# Mutating a minibinder against an AraC effector-binding domain

Our target is an AraC effector-binding domain-containing protein from Bacillota.

Target sequence: MDVSYKKQSLTFIGYHTFIDPQKGYEECPAFWEQGYRQRFAHLYNTMTPENALEQAMLDNHIGAYGICLMKDGKLDYWIAGLYSGGEVPSGLEILEVPESIFAMFTTQGPLPDSLQSLNTEIYEKWLPSEGLKHGAMRDMIIEVYSDQDPASPAYECAIWMPVLKGAQL

Starting binder sequence: LSLEERIKIKAEEILKPYNPNVVVTQVAVQPSDNEDKLFVLVLYEIVDDDGNVLSEGFIFLFIPKDEV

A model of the two together, with the target as the first chain:
């Protein structure tokens, strides 16, 4: 597990759903399968967008980020890309992430095991040691997906998590 | 102790070194693809000395069944 820190603001564009905490293990993968892979299979097979929504999917690389955040005591899960500044068509929304210091954790290995193992290492090893010093914010987790074959042992992915310098105070 | 209470204790052990004012508000447990592990989702709040909610957060873990 490699860890780095970067101060930045992020503007995401994507679509989202609320996840039932009691069903999160099945609902998040189902959202990726049904709401992304199946929904846009024709777009990604042809690379020829047929409407403004599909054009925005390509222009903003929507699908490169999975974002889970706490909203009003509920889990709000996004399939997103970094906003490139164009029009926001019907069916997409903006998620503004104000300037924060991000802890950025990178790993290598096939999905889903590499990401699950990274997440476990963050919570069991990093959080009790470094997280105390940095005031890790647990209201948002950003999963970062590369455009590689997810079954590859060389597949790269990351988790970004905001940290609060003042949590020690 | 119930399964949820044991998981709450484990989650508090992970979170309390990070912030001693943590309050676990919900624990969700599901089977995972690995029959030896549970998927666990924990919702929590950080509170002040008066019990006011300062912030909220979540964690998810894959916990071996024999550790619960």
């Amino acid at each position: 597990m490699d860890v780095s820190y970067k101060k930045q603001s992020l503007t995401f564009i994507g679509y989202h759903t609320f996840i039932d905490p009691q069903k999160g293990y099945e609902e998040c993968p189902a959202f990726w399968e049904q709401g992304y892979r199946q929904r846009f299979a024709h777009l990604y097979n042809t690379m020829t967008p047929e409407n403004a929504l599909e054009q925005a999917m390509l222009d903003n690389h929507i699908g490169a980020y999975g974002i889970c955040l706490m909203k009003d005591g509920k889990l709000d899960y996004w399939i997103a890309g970094l906003y490139s500044g164009g029009e926001v068509p019907s069916g997409l929304e903006i998620l503004e992430v104000p300037e924060s210091i991000f802890a950025m954790f990178t790993t290598q290995g096939p999905l889903p095991d590499s990401l699950q193992s990274l997440n476990t290492e963050i919570y069991e090893k990093w959080l009790p040691s470094e997280g105390l010093k940095h005031g890790a914010m647990r209201d948002m987790i950003i999963e970062v997906y590369s455009d590689q074959d997810p079954a590859s042992p060389a597949y790269e992915c990351a988790i970004w998590m905001p940290v609060l310098k003042g949590a020690q105070l | 102790l119930s399964l949820e209470e044991r998981i709450k204790i484990k989650a508090e052990e992970i979170l309390k070194p990070y912030n001693p004012n943590v309050v676990v508000t919900q624990v969700a447990v599901q089977p995972s693809d690995n029959e030896d592990k549970l998927f666990v989702l924990v919702l929590y709040e950080i509170v002040d000395d008066d019990g006011n909610v300062l912030s909220e957060g979540f964690i998810f873990l894959f916990i071996p069944k024999d550790e619960v």

Every structure and binding outcome here is computed, and none is measured.

## Design 1

We begin with p.Leu15Glu + p.Tyr18Val + p.Phe60Ala. In the binder's helix, Leu15 has no steady partner, while Tyr18 rests against target Leu127, Gly131 and Leu132. Phe60, on strand 3, meets target Asn119.

Given these mutations, the binder is predicted to bind worse. Glu15 gains a salt bridge to target Arg138, but Val18 keeps only Leu132, and Ala60 only a backbone hydrogen bond. The lost packing probably outweighs the gain.

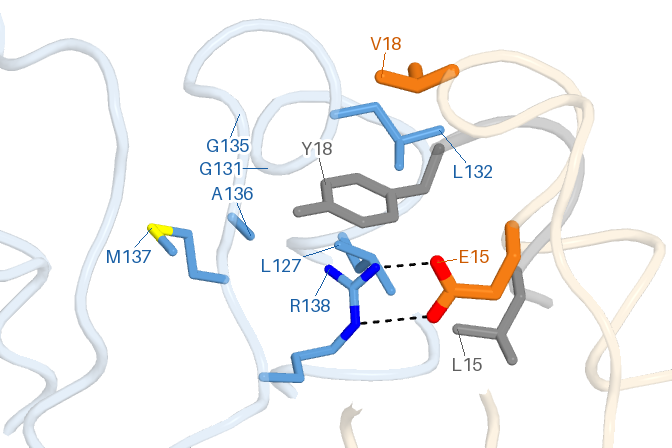
Mutations p.Tyr18Val + p.Leu15Glu near target Leu132 and Arg138, with old side chains gray, new ones orange and target residues blue. Throughout, dashed lines are the polar contacts of just the one model drawn; the text goes by what most predictions agree on, which may be fewer bonds.

## Design 2

Next is p.Ala28His + p.Phe60Tyr + p.Phe62Tyr. Ala28, on strand 1, touches target Pro21 and Gln22; the phenylalanines cover target Asn119, Tyr25 and Gln116.

Judged against the current lead, still our starting binder, this confers essentially no predicted change, and we leave it behind. Tyr60 adds a hydrogen bond to target Glu143, perhaps offset by packing lost elsewhere.

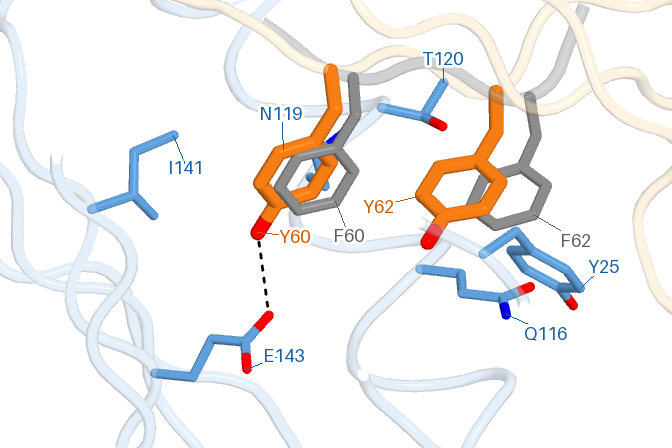
Mutations p.Phe60Tyr + p.Phe62Tyr near target Tyr25, Asn119 and Glu143.

## Design 3

Now take p.Asp33Trp + p.Ile59Trp + p.Phe60Asn. Loop residue Asp33 hydrogen-bonds to target Tyr25, while Ile59 and Phe60 meet target Tyr123 and Asn119, respectively.

Predicted affinity increases, and this becomes the current lead. Trp33 reaches target Gln116 and Thr120, Trp59 spreads across target Tyr123, Leu127, Ala136, Arg138 and Met161, and Asn60 also touches Tyr123. Added burial may help, though no single mutation can take credit.

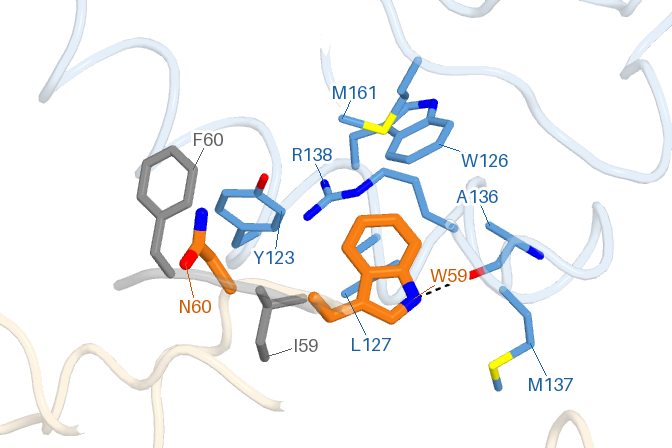
Mutations p.Ile59Trp + p.Phe60Asn near target Tyr123, Leu127 and Met161.

## Design 4

Consider p.Gln26Asp + p.Leu43Lys + p.Phe58Asp, one mutation per strand. Gln26 and Leu43 touch target Pro21, and Leu43 also Met70. Phe58 sits in a pocket of target Cys68, Leu69, Met70, Leu75 and Arg138 through Ile141, pairing backbones with Arg138.

Against the current lead, this variant loses heavily on predicted affinity. No reliable binding arrangement emerges, plausibly because charges are costly to bury against greasy surfaces.

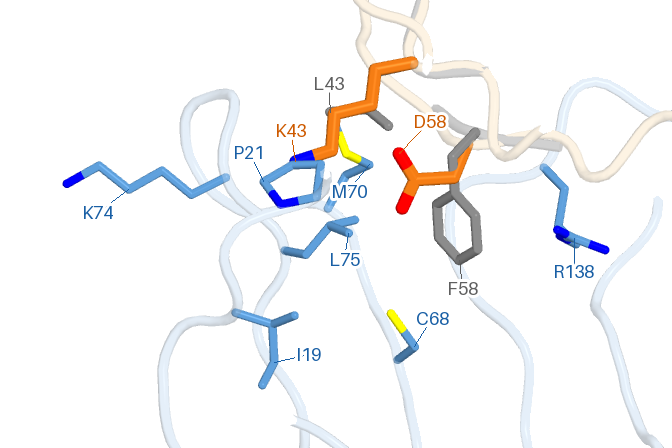
Mutations p.Phe58Asp + p.Leu43Lys, overlaid on the earlier pose, near target Pro21 and Met70.

## Design 5

In p.Tyr18His + p.Asn19Glu + p.Phe58Ala, the old residues touch target Leu132, Met137 and the pocket, respectively.

What this does to modelled binding is reduce it sharply. The binder cannot be placed with confidence; alanine would presumably leave the pocket empty.

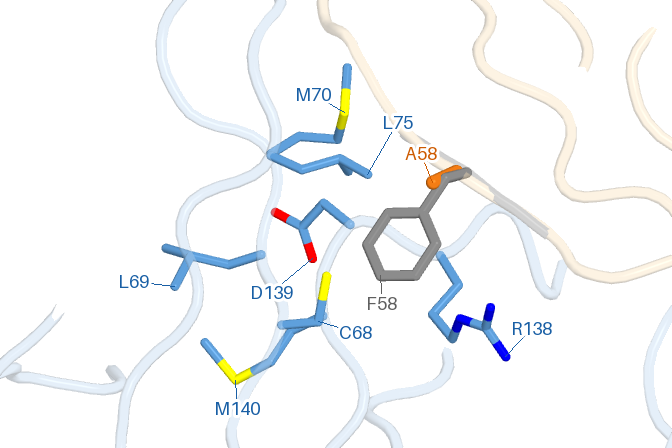
Mutation p.Phe58Ala, overlaid on the earlier pose, near target Cys68 and Met70.

## Design 6

With p.Tyr18Phe + p.Ala28Ser + p.Phe58Gln, we alter contacts to target Leu132, Gln22 and the pocket.

Afterward, the binder is predicted to hold on far more loosely than the current lead. Its position is uncertain, and polar glutamine probably substitutes poorly for a hydrophobic ring.

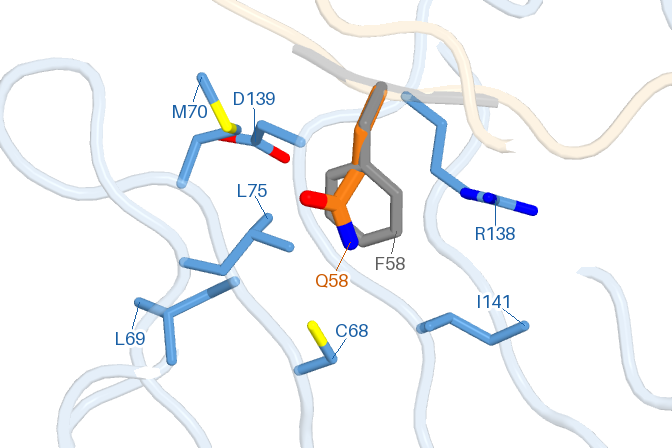
Mutation p.Phe58Gln, overlaid on the earlier pose, near target Leu75 and Ile141.

## Design 7

Next comes p.Asn19Tyr + p.Trp33Tyr + p.Lys37Arg. Asn19 touches target Met137, Trp33 meets target Gln116 and Thr120, and Lys37, on strand 2, forms a salt bridge with target Glu124.

So mutated, the binder is expected to bind worse. The pose shifts, with Tyr19 on target Leu132 and Tyr33's backbone bonding to target Tyr25. Arg37 keeps the charge but loses the bridge, which may contribute.

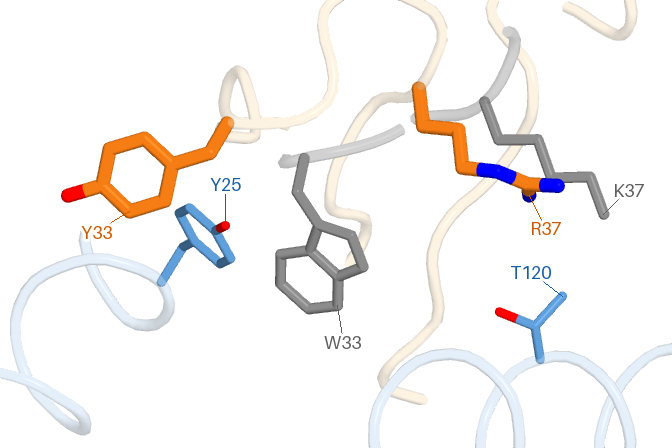
Mutations p.Trp33Tyr + p.Lys37Arg with target Tyr25 and Thr120, the old binder overlaid on the new pose.

## Design 8

Take p.Leu15Trp + p.Pro31Val + p.Phe58Trp. Leu15 grazes target Met137, loop residue Pro31 leans on target Tyr25, and Phe58 occupies the pocket.

Judged against the current lead, this confers greatly diminished predicted binding. No dependable complex emerges; tryptophan, although aromatic, may be too bulky for the pocket.

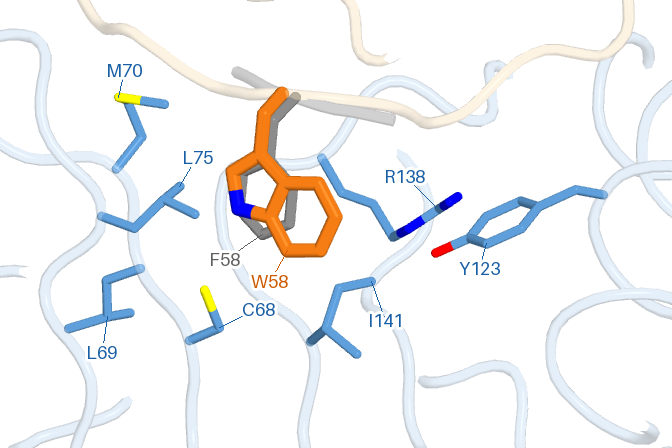
Mutation p.Phe58Trp near target Met70, Leu75 and Ile141.

## Design 9

Now p.Asn19Glu + p.Trp59Ile + p.Asn60Phe restores two starting residues. Asn19 touches target Met137, Trp59 the surface around target Leu127, and Asn60 target Tyr123.

Predicted affinity increases greatly, making this the current lead. Glu19 stays on target Met137, Ile59 touches target Leu127 and Met137, and Phe60 spans target Tyr123 and Ile141. Binder Tyr44 gains a hydrogen bond to Met137's backbone. A compact residue beside a ring may seat strand 3 better, even though tryptophan touched more.

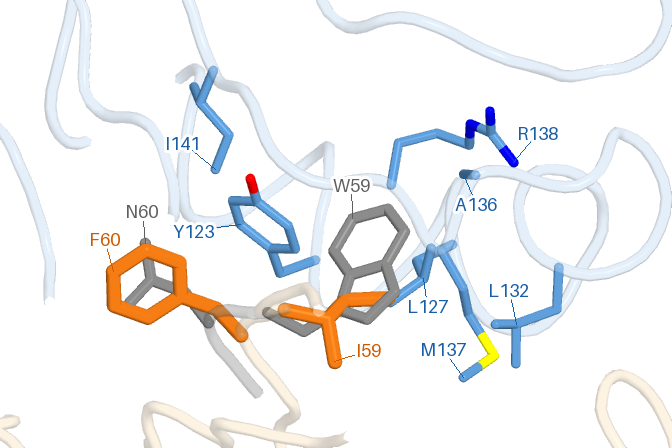
Mutations p.Trp59Ile + p.Asn60Phe near target Tyr123, Leu127 and Ile141.

## Design 10

In p.Lys37His + p.Phe39Arg + p.Phe58Tyr, we change the salt bridge to target Glu124, a strand 2 ring against target Tyr123, and the pocket residue.

Against the current lead, this variant loses badly on predicted affinity. Without a trustworthy pose, we can only suspect the weakened charge at 37 and the added polarity at 39 and 58.

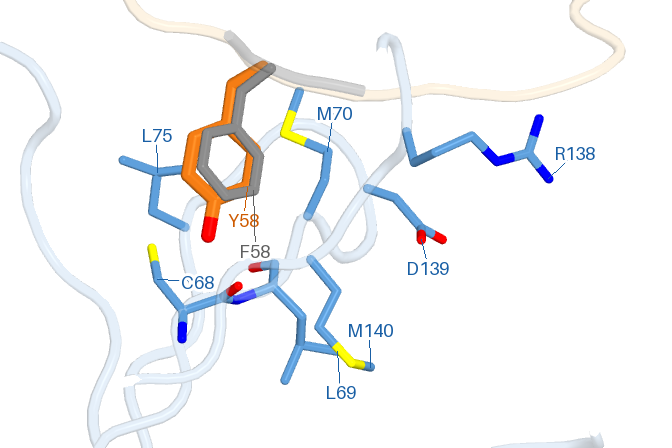
Mutation p.Phe58Tyr, overlaid on the earlier pose, near target Cys68 and Leu75.

## Design 11

Consider p.Pro31Asp + p.Leu41Glu + p.Glu56Met. Pro31 touches target Tyr25, and Leu41 target Pro21. Glu56, on strand 3, lies against target Met70 and hydrogen-bonds to the backbone of Asp72 and Gly73.

What this does to computed binding is reduce it steeply. All three replacements merely brush the target. Methionine cannot keep those hydrogen bonds, and the new acids probably suit the target's rings poorly.

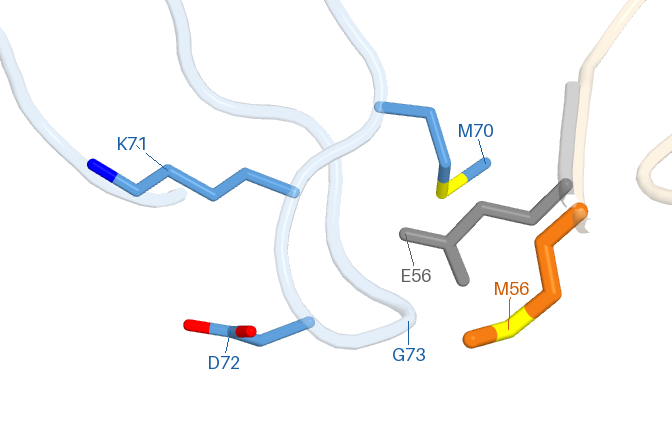
Mutation p.Glu56Met near target Met70, Asp72 and Gly73.

## Design 12

Next is p.Gln26Arg + p.Tyr44Pro + p.Phe58Tyr. Gln26 touches target Pro21, Tyr44 bonds to the backbone of target Met137 and Arg138, and Phe58 fills the pocket.

The binder is expected to hold on more loosely than the current lead. Arg26 reaches target Gly73, and Tyr58 fits the pocket, adding hydrogen bonds to the backbone of target Cys68 and Ile141. The cost may instead lie with Pro44, which loses tyrosine's bonds and could strain strand 2.

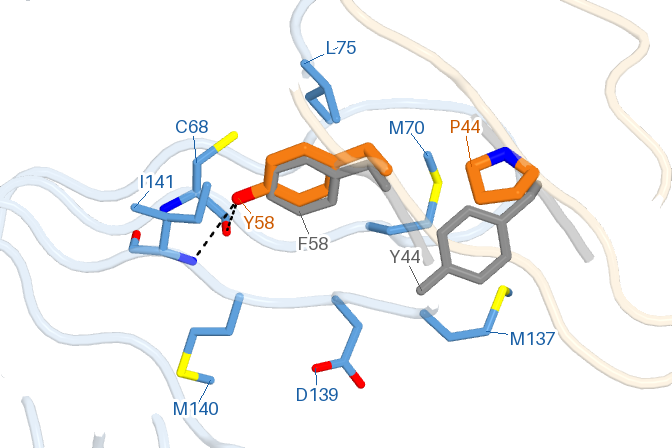
Mutations p.Phe58Tyr + p.Tyr44Pro near target Cys68, Met137 and Ile141.

## Design 13

Now take p.Tyr18Leu + p.Phe60Met + p.Phe62Gln. Tyr18 touches target Leu132 and Lys133; the phenylalanines together cover target Thr120, Tyr123, Glu124 and Ile141.

Given these mutations, the binder is predicted to bind far worse. Leu18 keeps only Leu132, Met60 skims Tyr123, and Gln62 keeps only Glu124. Binder Lys37's salt bridge also disappears. Broad rings seem to suit this helical face.

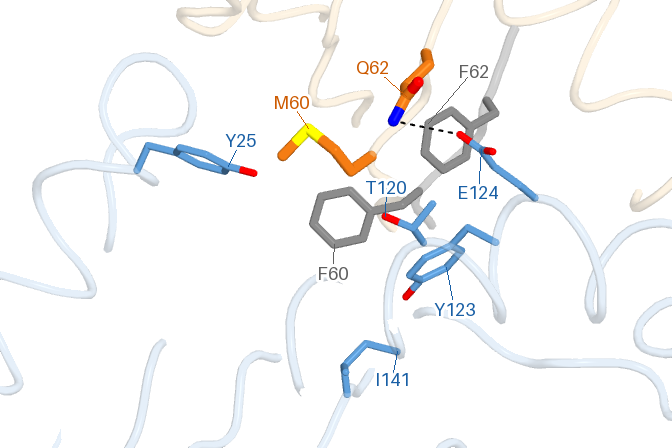
Mutations p.Phe62Gln + p.Phe60Met near target Tyr123 and Glu124.

## Design 14

With p.Phe39Trp + p.Leu43Trp + p.Glu56His, we change the partners of target Tyr123, of Pro21 and Met70, and of the Asp72 loop.

Judged against the current lead, this confers much weaker predicted binding. Both tryptophans retain the old contacts, but His56 loses the loop hydrogen bonds. Extra bulk apparently cannot compensate.

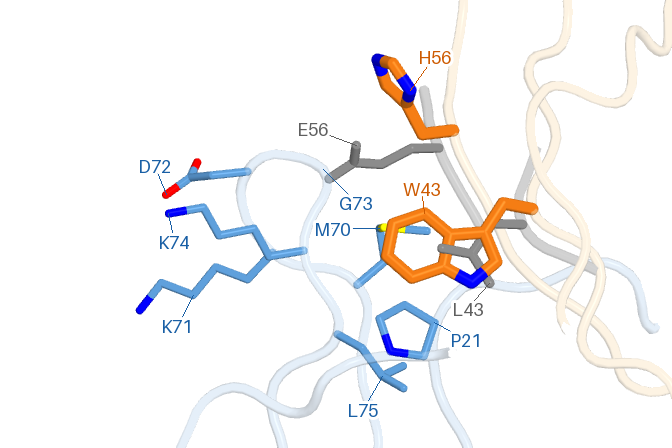
Mutations p.Leu43Trp + p.Glu56His near target Pro21, Met70 and Asp72.

## Design 15

Consider p.Gln30Glu + p.Phe39Thr + p.Leu43Asp. Loop residue Gln30 grazes target Pro21 and Tyr25, Phe39 meets target Tyr123, and Leu43 covers target Pro21 and Met70.

Predicted affinity decreases sharply from the current lead. No convincing placement remains, possibly because two hydrophobic contacts turn small and polar.

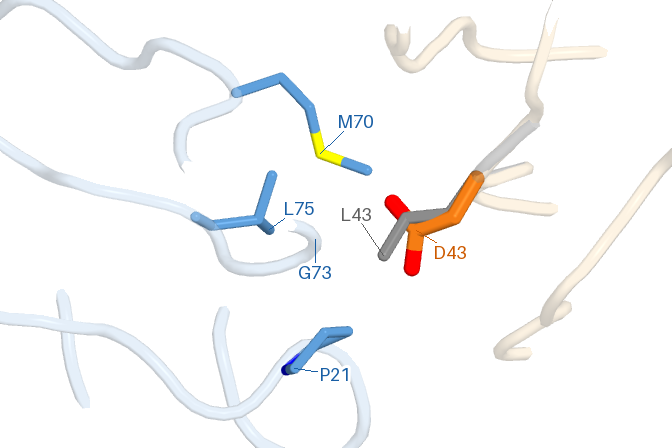
Mutation p.Leu43Asp, overlaid on the earlier pose, near target Pro21 and Met70.

## Design 16

Next comes p.Asn34Lys + p.Glu56Lys + p.Phe58Ile. Loop residue Asn34 brushes target Glu124, Glu56 holds the target's Asp72 loop, and Phe58 fills the pocket.

Against the current lead, this variant loses heavily on modelled affinity. Lys34 gains a salt bridge to target Glu124, but Ile58 reaches less of the pocket and Lys56 loses the loop bonds. Near target Asp72, hydrogen bonding may matter more than opposite charge.

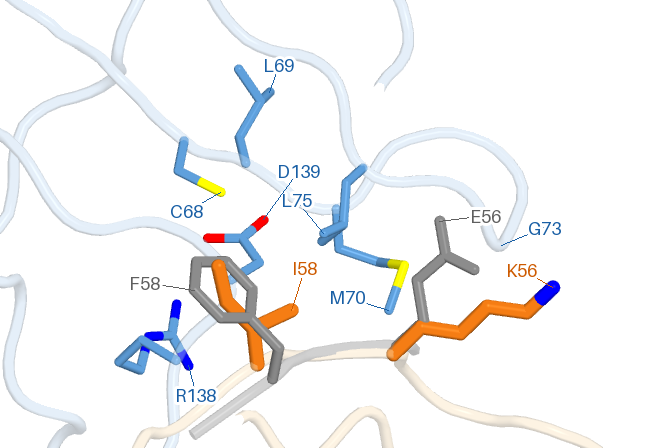
Mutations p.Phe58Ile + p.Glu56Lys near target Met70, Gly73 and Leu75.

## Design 17

In p.Tyr18Glu + p.Phe58Ile + p.Ile59Phe, the old residues touch target Leu132 and Lys133, the pocket, and target Leu127 and Met137.

What this does to predicted binding is reduce it greatly. Glu18 and Phe59 each lose a partner. Ile58 keeps its backbone pairing but packs against only target Cys68 and Met70, suggesting an underfilled pocket.

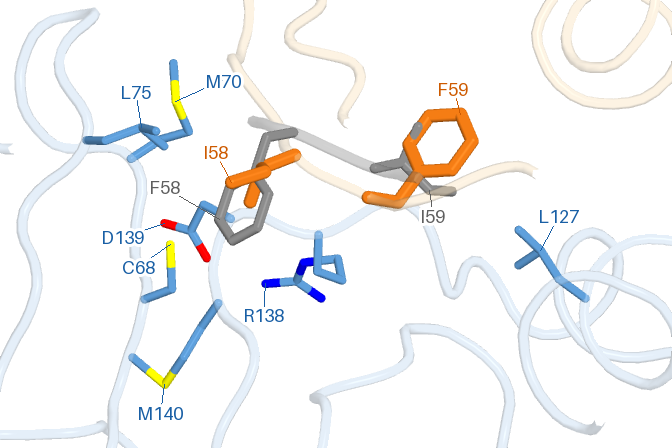
Mutations p.Phe58Ile + p.Ile59Phe near target Cys68, Met70 and Leu127.

## Design 18

Take p.Gln30Met + p.Leu43Pro + p.Leu61Ala. Gln30 skims target Pro21 and Tyr25, Leu43 rests on target Pro21 and Met70, and Leu61 grazes target Leu127.

The binder is predicted to hold on far more loosely than the current lead. There is no reliable pose to explain why, though proline could disrupt strand 2.

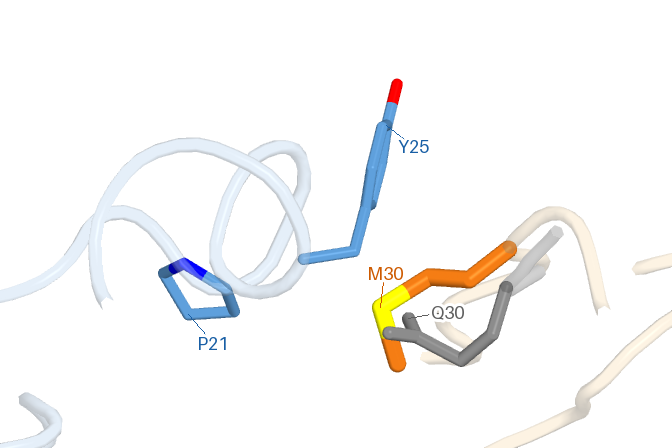
Mutation p.Gln30Met, overlaid on the earlier pose, near target Pro21 and Tyr25.

## Design 19

Now consider p.Ala28Gly + p.Ile59Val + p.Phe60Leu. Ala28 touches target Gln22, Ile59 target Leu127 and Met137, and Phe60 target Tyr123 and Ile141.

Given these mutations, the binder is predicted to bind worse. Gly28 and Val59 hardly reach the target, and Leu60 loses Ile141. The smaller residues probably loosen the packing.

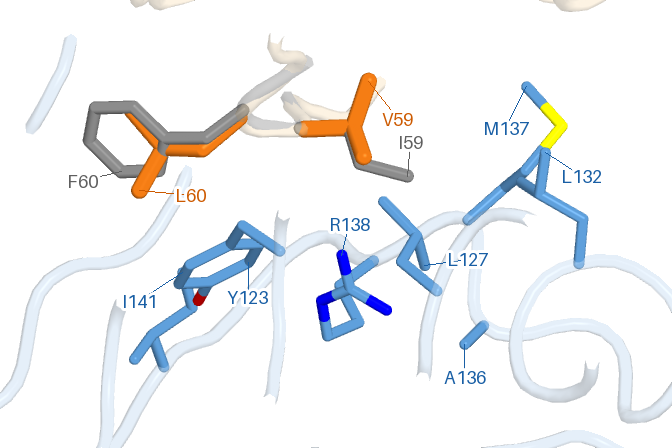
Mutations p.Phe60Leu + p.Ile59Val near target Tyr123, Leu127 and Ile141.

## What this target wants

Design 9 is the best overall, predicted to bind far better than the start.

Final sequence: LSLEERIKIKAEEILKPYEPNVVVTQVAVQPSWNEDKLFVLVLYEIVDDDGNVLSEGFIFLFIPKDEV

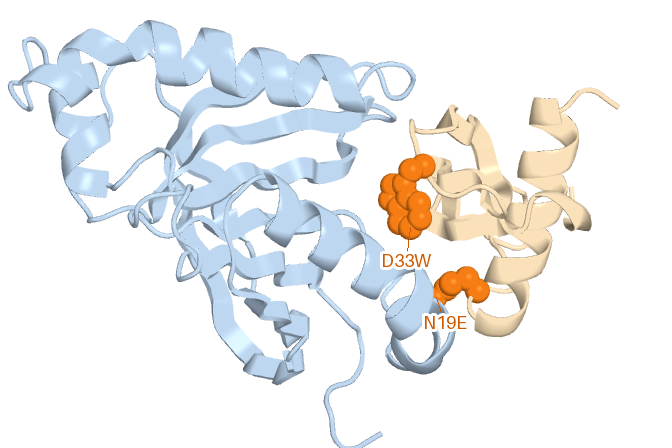
The final complex, target pale blue and binder pale orange, with side chains that differ from the start as orange spheres.

Its net change is just p.Asn19Glu + p.Asp33Trp. Trp33 has no steady contact in this complex, so direct contacts do not fully explain the gain. And because mutations always come in groups, our lessons about single positions are inferences.

The predictions favor an interface built on binder strand 3: phenylalanine at 58 in the hydrophobic pocket, isoleucine at 59, and aromatic rings at 60 and 62, joined by Phe39 around target Tyr123. They also favor Glu56 bonding to the target's Asp72 loop, despite the like charge. Around that core, they prefer binder Tyr18 against target Leu132, leucines at 41 and 43 over target Pro21, Tyr44 bonding to the target backbone, and Lys37 paired with target Glu124.

They argue against shrinking these hydrophobic residues, giving them charges, or putting proline into strand 2. Above all, every design that replaces Phe58 is predicted to bind worse, although tyrosine can fit the pocket.